Biochemist: The target is the RidA family protein from Pseudonocardiaceae, and the binder is a nanobody. Residues are numbered sequentially along each chain.
Target sequence: MAIVSAHSFGFEAEKTYGYSQSYRVGDTVHVSGQLAWDADGNFVEGTFADQVERTFANIDRVLAHYGAGREQIVQDFTVVVDLPTWFGEFSALHVAYYGDHRPASTICGVVALAFPGQLVEINAVLALGA
Starting nanobody: QVQLQESGGGLVQAGGSLRLSCAASGRTSKINVMAWFRQTPGKEREFVAAILWKNGIALYADSVKGRLTISRGNAKNTVSLQMNVLKPDDTAVYYCAAYVSEGGLTYKYWGQGTQVTVSS

The predicted pose of the binder on its target:
Amino acid sequence: MAIVSAHSFGFEAEKTYGYSQSYRVGDTVHVSGQLAWDADGNFVEGTFADQVERTFANIDRVLAHYGAGREQIVQDFTVVVDLPTWFGEFSALHVAYYGDHRPASTICGVVALAFPGQLVEINAVLALGA
Amino acid sequence: QVQLQESGGGLVQAGGSLRLSCAASGRTSKINVMAWFRQTPGKEREFVAAILWKNGIALYADSVKGRLTISRGNAKNTVSLQMNVLKPDDTAVYYCAAYVSEGGLTYKYWGQGTQVTVSS
């Protein structure tokens, strides 16, 4: 029987919109789209770089819950409002975040995200096995 | 732990060229990206260009593509920004940045900035 468990940051939005921050099935963790939330779950509008960095910090928060490192992210999926404008900067920040680790990655452009001023959102899949 | 020193800023006429340089010192072995940003008064600091340190691939903001070129400099741990066909809108303080991955964290270091002024 595989381990099955949900993980929450305790944000009101999780209850209101009916989602978990991550969901573990066996040694696989599905990480809900992270975005530029502060510790209390408030969206923090900032430059594109500010939002990406905060989004990655929130992915790190999920990693810490599982005792995992960035090298255990096997897949990420990034959505960006106005991708042609931000592709170069995102690509640099993505390399800066992972270093030598190279997850399976998708990036695509979208018309809008949930919050006014939100430019980026990233989900991920972790592999917790040795 | 990483110190960055920019140079090469100054006053130039529109249509002219400048070459900015940034030298990194200190604990530089874990730098994985070096980049240039710029800031005009009253605006947020904006990305200009980056170079991926291991493979030398250059990435650019859409607004500067074709006019600005980032490359590794001649000296060790140096990055350059060649700026051609400069416009008054390129007037800004230009900052060098370095991203360092160590211990499962990413650290960002900034230089002090160098002023570029493009007169019409």
Every structure and effect we discuss is computed, not measured, with each effect judged by how a structure prediction model scores the interface. First candidate: Y99W, in CDR3. Is it a downgrade from the parent?

Structural biologist: Yes, a large predicted downgrade, so the parent stays. In the parent, the binder's Tyr99 packs against Leu93 and Ala96 of the target. With tryptophan, the model settles on no trustworthy pose, so there are no new contacts to read. My inference is that the larger ring system is a poor fit where tyrosine sits.

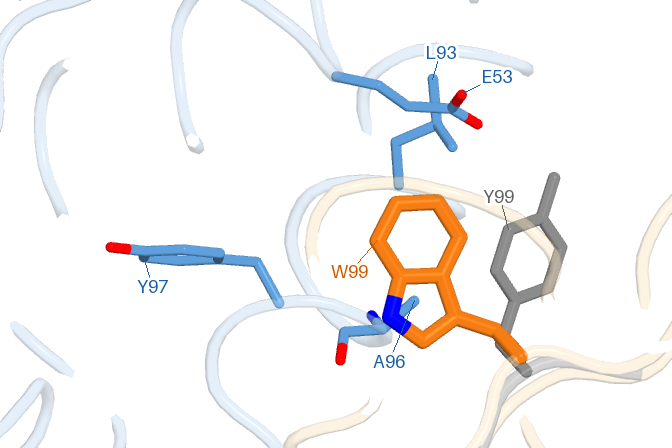
Y99W, with the old side chain gray, the new one orange and target residues Glu53, Leu93, Ala96 and Tyr97 blue; the variant is laid onto the earlier design's pose. The close-ups each come from a single predicted structure, whose polar contacts are dashed; the text follows the consensus of the predictions, so the two can differ.

Biochemist: Next, a double: L59M in CDR2 with G104Y in CDR3. Tighter or looser than the parent?

Structural biologist: Looser, and by a wide margin, in the prediction. The parent is kept. Leu59 packs on the target's Gly88, Ser91 and Ala92, while Gly104 uses its own backbone to hydrogen-bond Arg70. The double mutant has no reliable pose. Methionine is still hydrophobic, whereas tyrosine puts a big side chain where there was none, so G104Y looks the likelier problem. The pair can't prove that.

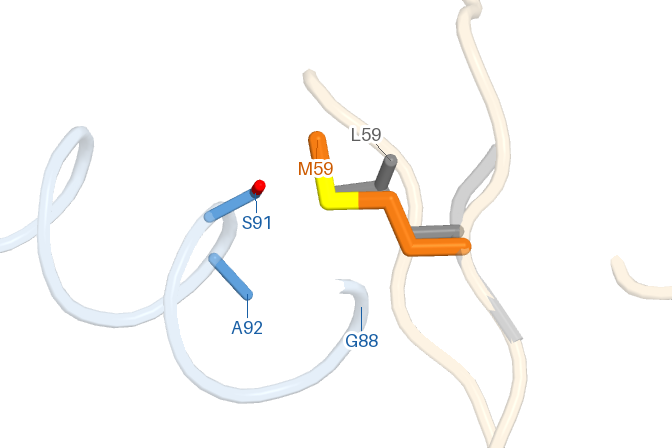
L59M, shown with target residues Gly88, Ser91 and Ala92.

Biochemist: Then G104Q alone. Keep, cut, or indifferent?

Structural biologist: Cut; binding is predicted to worsen greatly, and the parent stands. This one isolates position 104. Glycine's backbone hydrogen bond to the target's Arg70 is what the parent has there, and with glutamine the model can't place the interface confidently. Perhaps any side chain is awkward here, since glycine has none and is unusually flexible.

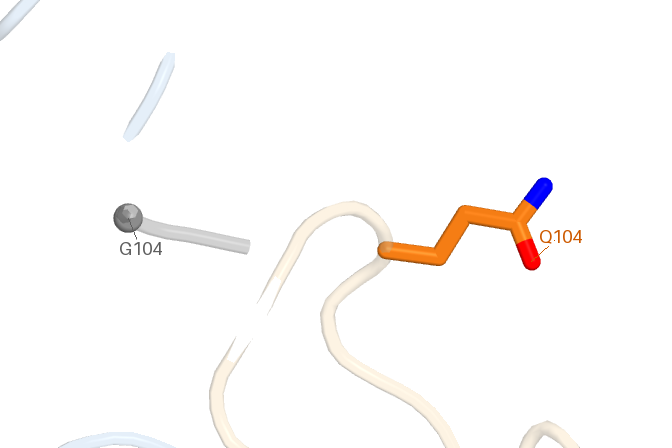
G104Q, laid onto the earlier design's pose, with no target residue close enough to be drawn.

Biochemist: What is the net effect of S101H, also in CDR3?

Structural biologist: A net gain in predicted binding, so S101H is carried forward into a new parent. Ser101's side chain hydrogen-bonds the backbone of the target's Ala96. His101 instead hydrogen-bonds the backbone of Tyr97 and also packs against Tyr98 and Gly99. There is a cost: the binder's Asn32 gives up its hydrogen bond to Ala96's backbone and its packing on Ala96, though it keeps its bond to Val95's backbone. I'd infer that histidine's larger, still polar ring covers more of the target than serine could.

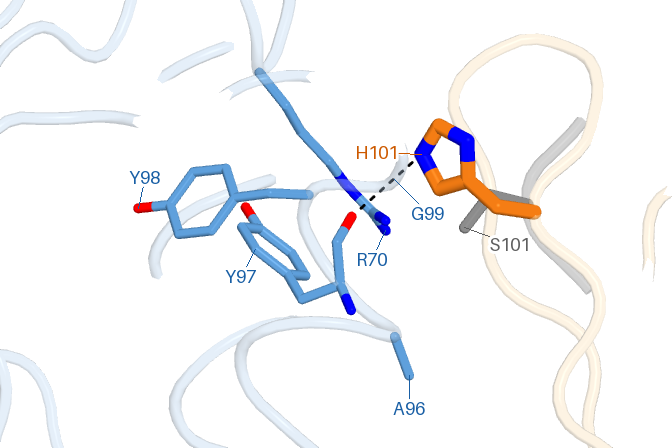
S101H, shown with target residues Arg70, Ala96, Tyr97, Tyr98 and Gly99.

Biochemist: With His101 in place, Y99W comes up again. Is it a gain-of-binding mutation now?

Structural biologist: No, it is predicted to lose binding, again heavily, and the S101H parent remains. Tyr99 still packs on Leu93 and Ala96 in this parent, and the tryptophan version still yields no dependable pose. The new histidine nearby evidently doesn't make tryptophan acceptable to the model.

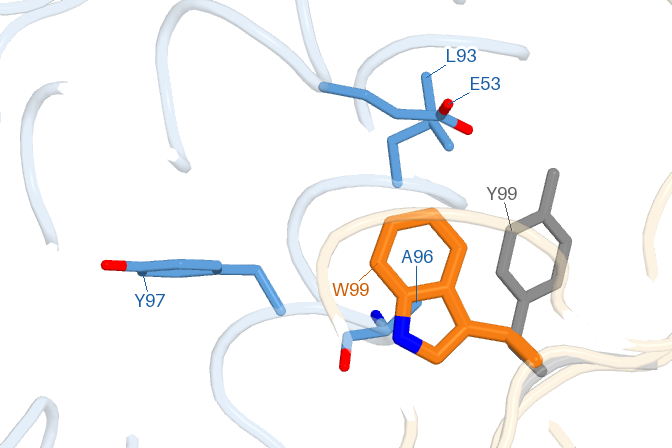
Y99W in the S101H background, laid onto the earlier design's pose, with target residues Glu53, Leu93, Ala96 and Tyr97.

Biochemist: Assume N32Y and V33W are introduced together in CDR1. Does predicted binding drop?

Structural biologist: Yes, it is predicted to drop sharply, and neither mutation is kept. Asn32's side chain hydrogen-bonds the backbone of the target's Val95, and Val33 packs on Val95 and Ala96. The double mutant has no pose worth trusting. Two large aromatics replacing two smaller residues may simply crowd this spot, but the candidate doesn't show which one matters more.

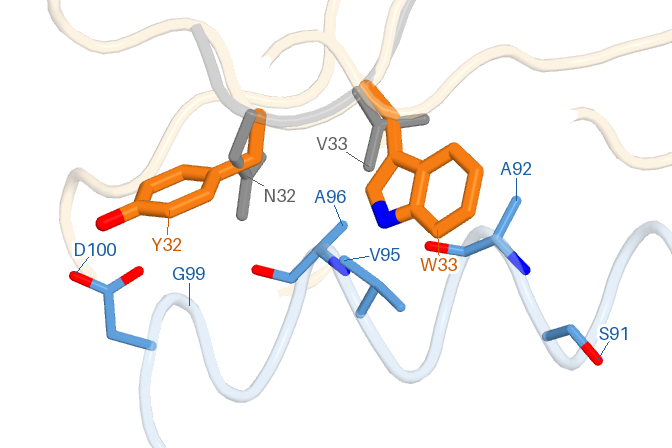
N32Y and V33W, laid onto the earlier design's pose, with target residues Ser91, Ala92, Val95, Ala96, Gly99 and Asp100.

Biochemist: K54H, in CDR2. Should we consider it a downgrade?

Structural biologist: Yes, a large one by prediction; the parent is unchanged. Lys54 forms a salt bridge with the target's Asp100. Histidine is shorter and mostly uncharged at neutral pH, so a weakened charge pairing is a reasonable inference. The model offers no confident arrangement to check it against.

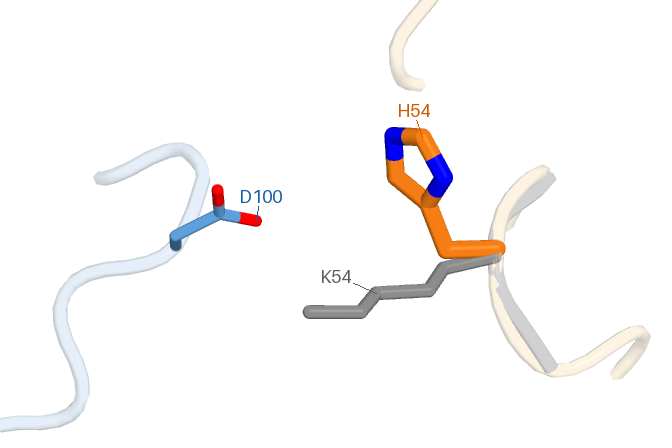
K54H, laid onto the earlier design's pose, with target residue Asp100.

Biochemist: Back to position 99, this time with Y99H. Tighter or looser?

Structural biologist: Much looser, the model predicts, so tyrosine stays. Histidine keeps an aromatic ring, but a smaller and more polar one, facing the nonpolar side chains of Leu93 and Ala96 on the target. That mismatch may be the trouble. Once more, the predicted complex is too uncertain to give replacement contacts.

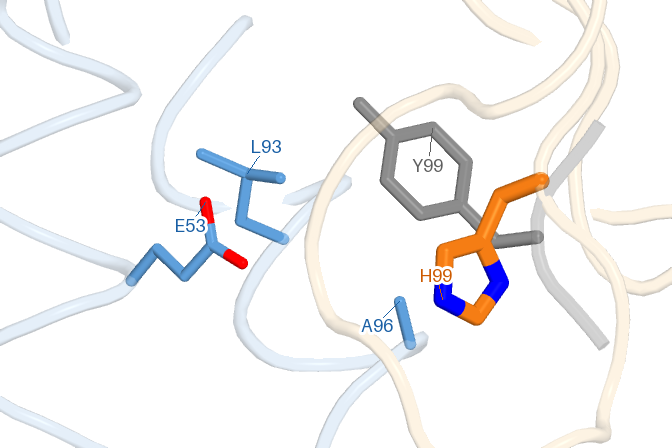
Y99H, shown with target residues Glu53, Leu93 and Ala96.

Biochemist: A58G, in CDR2: keep, cut, or indifferent?

Structural biologist: Keep; binding is predicted to improve, and A58G joins S101H in the parent. The contacts don't explain why. Ala58 has no steady contact with the target, and neither does Gly58. An indirect effect through the loop is possible, since glycine is more flexible, but nothing here demonstrates it.

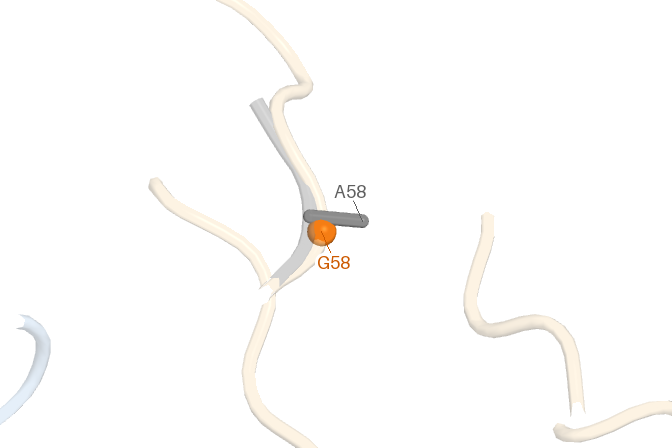
A58G, with no target residue close enough to be drawn.

Biochemist: Y99W once more, on this newer parent. What is the net effect?

Structural biologist: A large net loss in predicted binding, and the parent holds. Tyr99's packing on the target's Leu93 and Ala96 is the same as before, and tryptophan again leaves the model without a credible pose. The mutation has now been tried in three backgrounds, with the same predicted result in each.

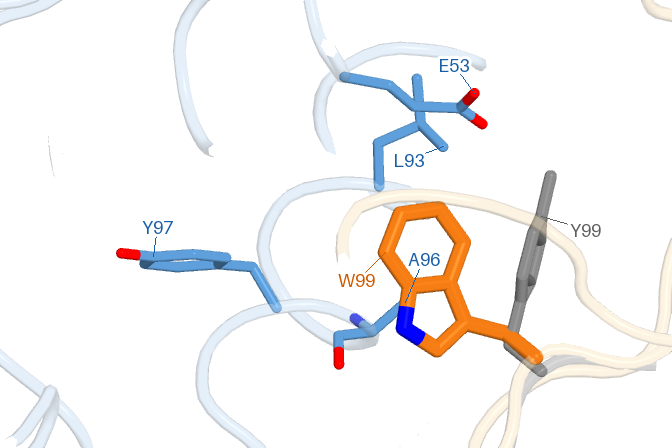
Y99W in the S101H and A58G background, laid onto the earlier design's pose, with target residues Glu53, Leu93, Ala96 and Tyr97.

Biochemist: G104D would put a negative charge near the target's Arg70. Is it a gain-of-binding mutation?

Structural biologist: No, it is predicted to lose binding, by a large margin, and Gly104 is retained. On charge alone, aspartate near arginine sounds attractive. Yet the parent reaches Arg70 through glycine's backbone, and the aspartate variant has no well-defined pose. Together with G104Q, this suggests that having a side chain at all is the difficulty, whatever its charge.

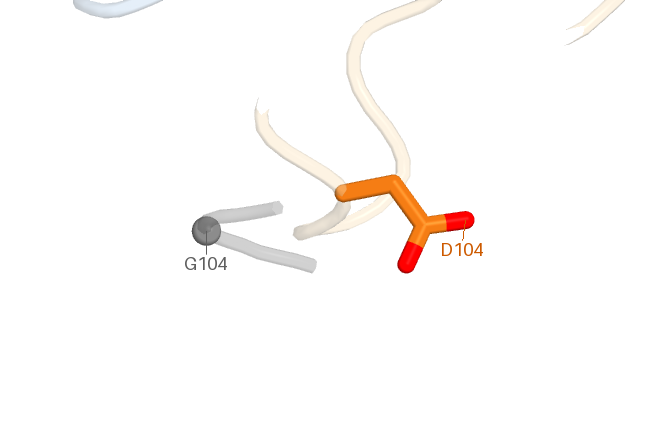
G104D, laid onto the earlier design's pose, with no target residue close enough to be drawn.

Biochemist: Now assume L59E and G104Y are introduced together. Does predicted binding drop?

Structural biologist: Yes, a steep drop is predicted, and the parent is kept. Leu59 packs on Gly88, Ser91 and Ala92 of the target, and glutamate swaps that greasy side chain for a charged one, which is plausibly unfavorable. But G104Y is present too, at a position where other side chains also fare badly, so L59E can't be blamed by itself. The pose is again unresolved.

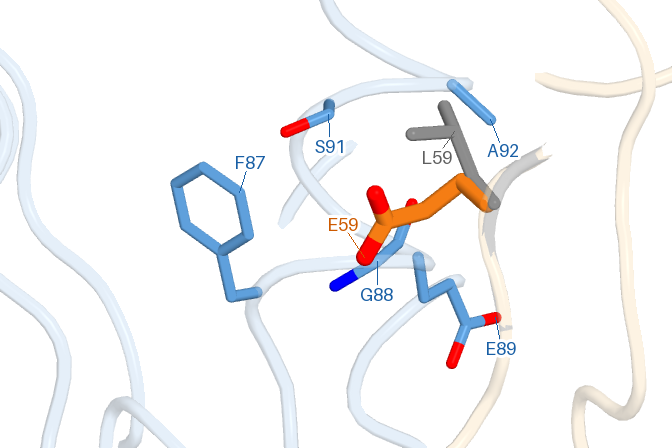
L59E, laid onto the earlier design's pose, with target residues Phe87, Gly88, Glu89, Ser91 and Ala92.

Biochemist: Y99A takes the ring away entirely. Is that a downgrade?

Structural biologist: Yes, and a large one in the prediction; Tyr99 stays. Alanine is too small to replace the packing on the target's Leu93 and Ala96, and the model finds no firm pose without the ring. Larger, smaller and more polar replacements have now all failed here computationally, which suggests that tyrosine's particular size and character suit the site.

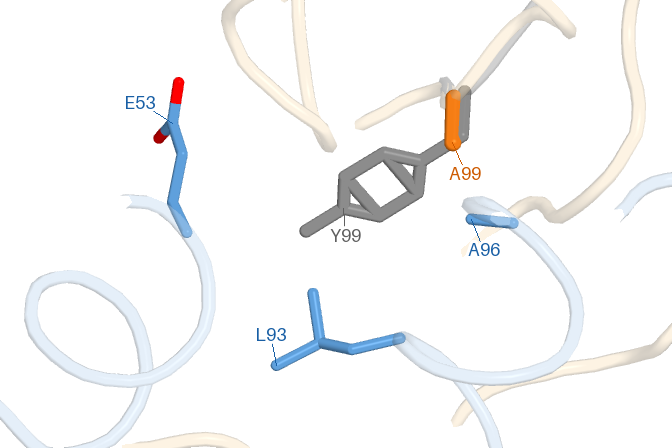
Y99A, shown with target residues Glu53, Leu93 and Ala96.

Biochemist: L105P, in CDR3. Tighter or looser than the parent?

Structural biologist: Far looser, by prediction, so the parent is unaltered. Leu105 only grazes the target's Arg70, so lost contact is a weak explanation. Proline restricts the backbone, and I'd infer that it disturbs the loop's shape. No confident pose emerges to confirm this.

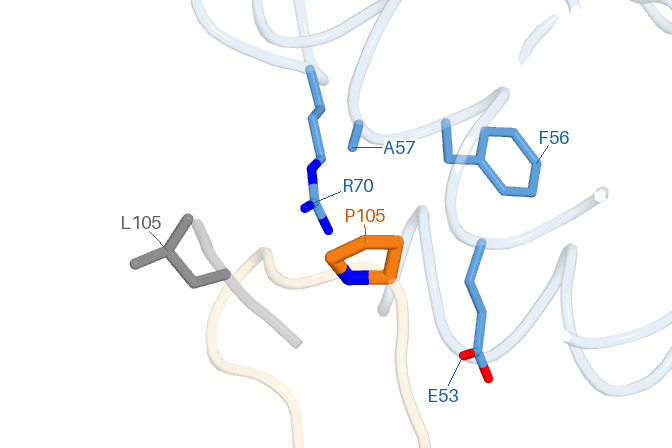
L105P, laid onto the earlier design's pose, with target residues Glu53, Phe56, Ala57 and Arg70.

Biochemist: Another double: L52I in CDR2 with L105R in CDR3. Keep, cut, or indifferent?

Structural biologist: Keep; binding is predicted to improve, and both mutations enter the parent. Ile52 packs on the target's Val95 just as Leu52 did, and Arg105 makes the same slight contact with Arg70 as Leu105. The listed contacts therefore don't account for the gain, and it can't be assigned to either mutation.

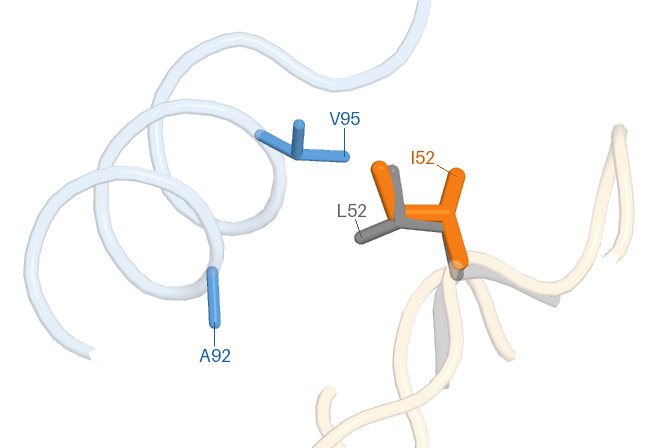
L52I, shown with target residues Ala92 and Val95.

Biochemist: So where does the design end up?

Structural biologist: The overall best carries S101H, A58G, L52I and L105R. It is predicted to be far better than the start, with moderate confidence in its modelled interface.
Final nanobody: QVQLQESGGGLVQAGGSLRLSCAASGRTSKINVMAWFRQTPGKEREFVAAIIWKNGIGLYADSVKGRLTISRGNAKNTVSLQMNVLKPDDTAVYYCAAYVHEGGRTYKYWGQGTQVTVSS

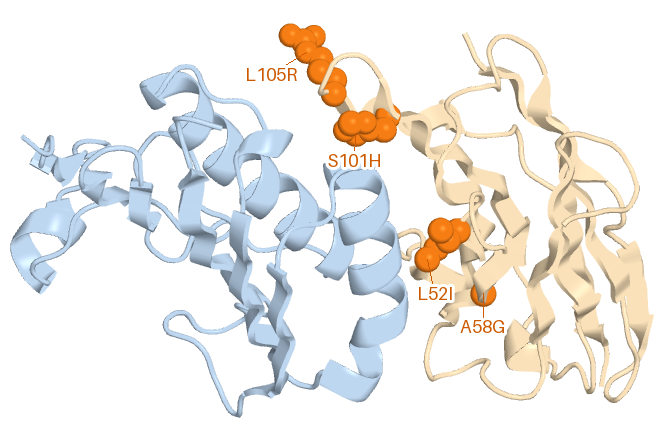
The whole final complex, with the target pale blue, the binder pale orange and the side chains that differ from the start as orange spheres.

Biochemist: What does this target want from a binder?

Structural biologist: The predictions favor a snug, mostly nonpolar center with polar and charged contacts around it. Keep tyrosine at 99, against the target's Leu93 and Ala96; tryptophan, histidine and alanine all do badly there. At 101, histidine is favored over serine, reaching Tyr97, Tyr98 and Gly99. Keep lysine at 54 for Asp100, since histidine is a poor substitute.

At 104, keep glycine and avoid side chains: glutamine and aspartate each fail alone. The final pose no longer shows a steady backbone bond from Gly104 to Arg70, so that advice rests on the failed substitutions more than on the contact.

Some advice is more tentative. A hydrophobic residue at 59 suits Gly88, Ser91 and Ala92, but both changes there came with G104Y. Asn32 and Val33 look best left compact, though they were only changed together. At 52, leucine and isoleucine both pack on Val95. At 105, avoid proline; arginine is tolerated, at least alongside Ile52. Glycine at 58 is favored for reasons the contacts don't reveal.

Finally, Thr106 hydrogen-bonds Arg70 and the backbone of Ala96, Lys108 pairs with Glu53, and Glu44 and Phe47 pack on Thr47 and on Gly88 and Glu89. None of these four was varied, so keeping them is a sensible default, not a tested lesson.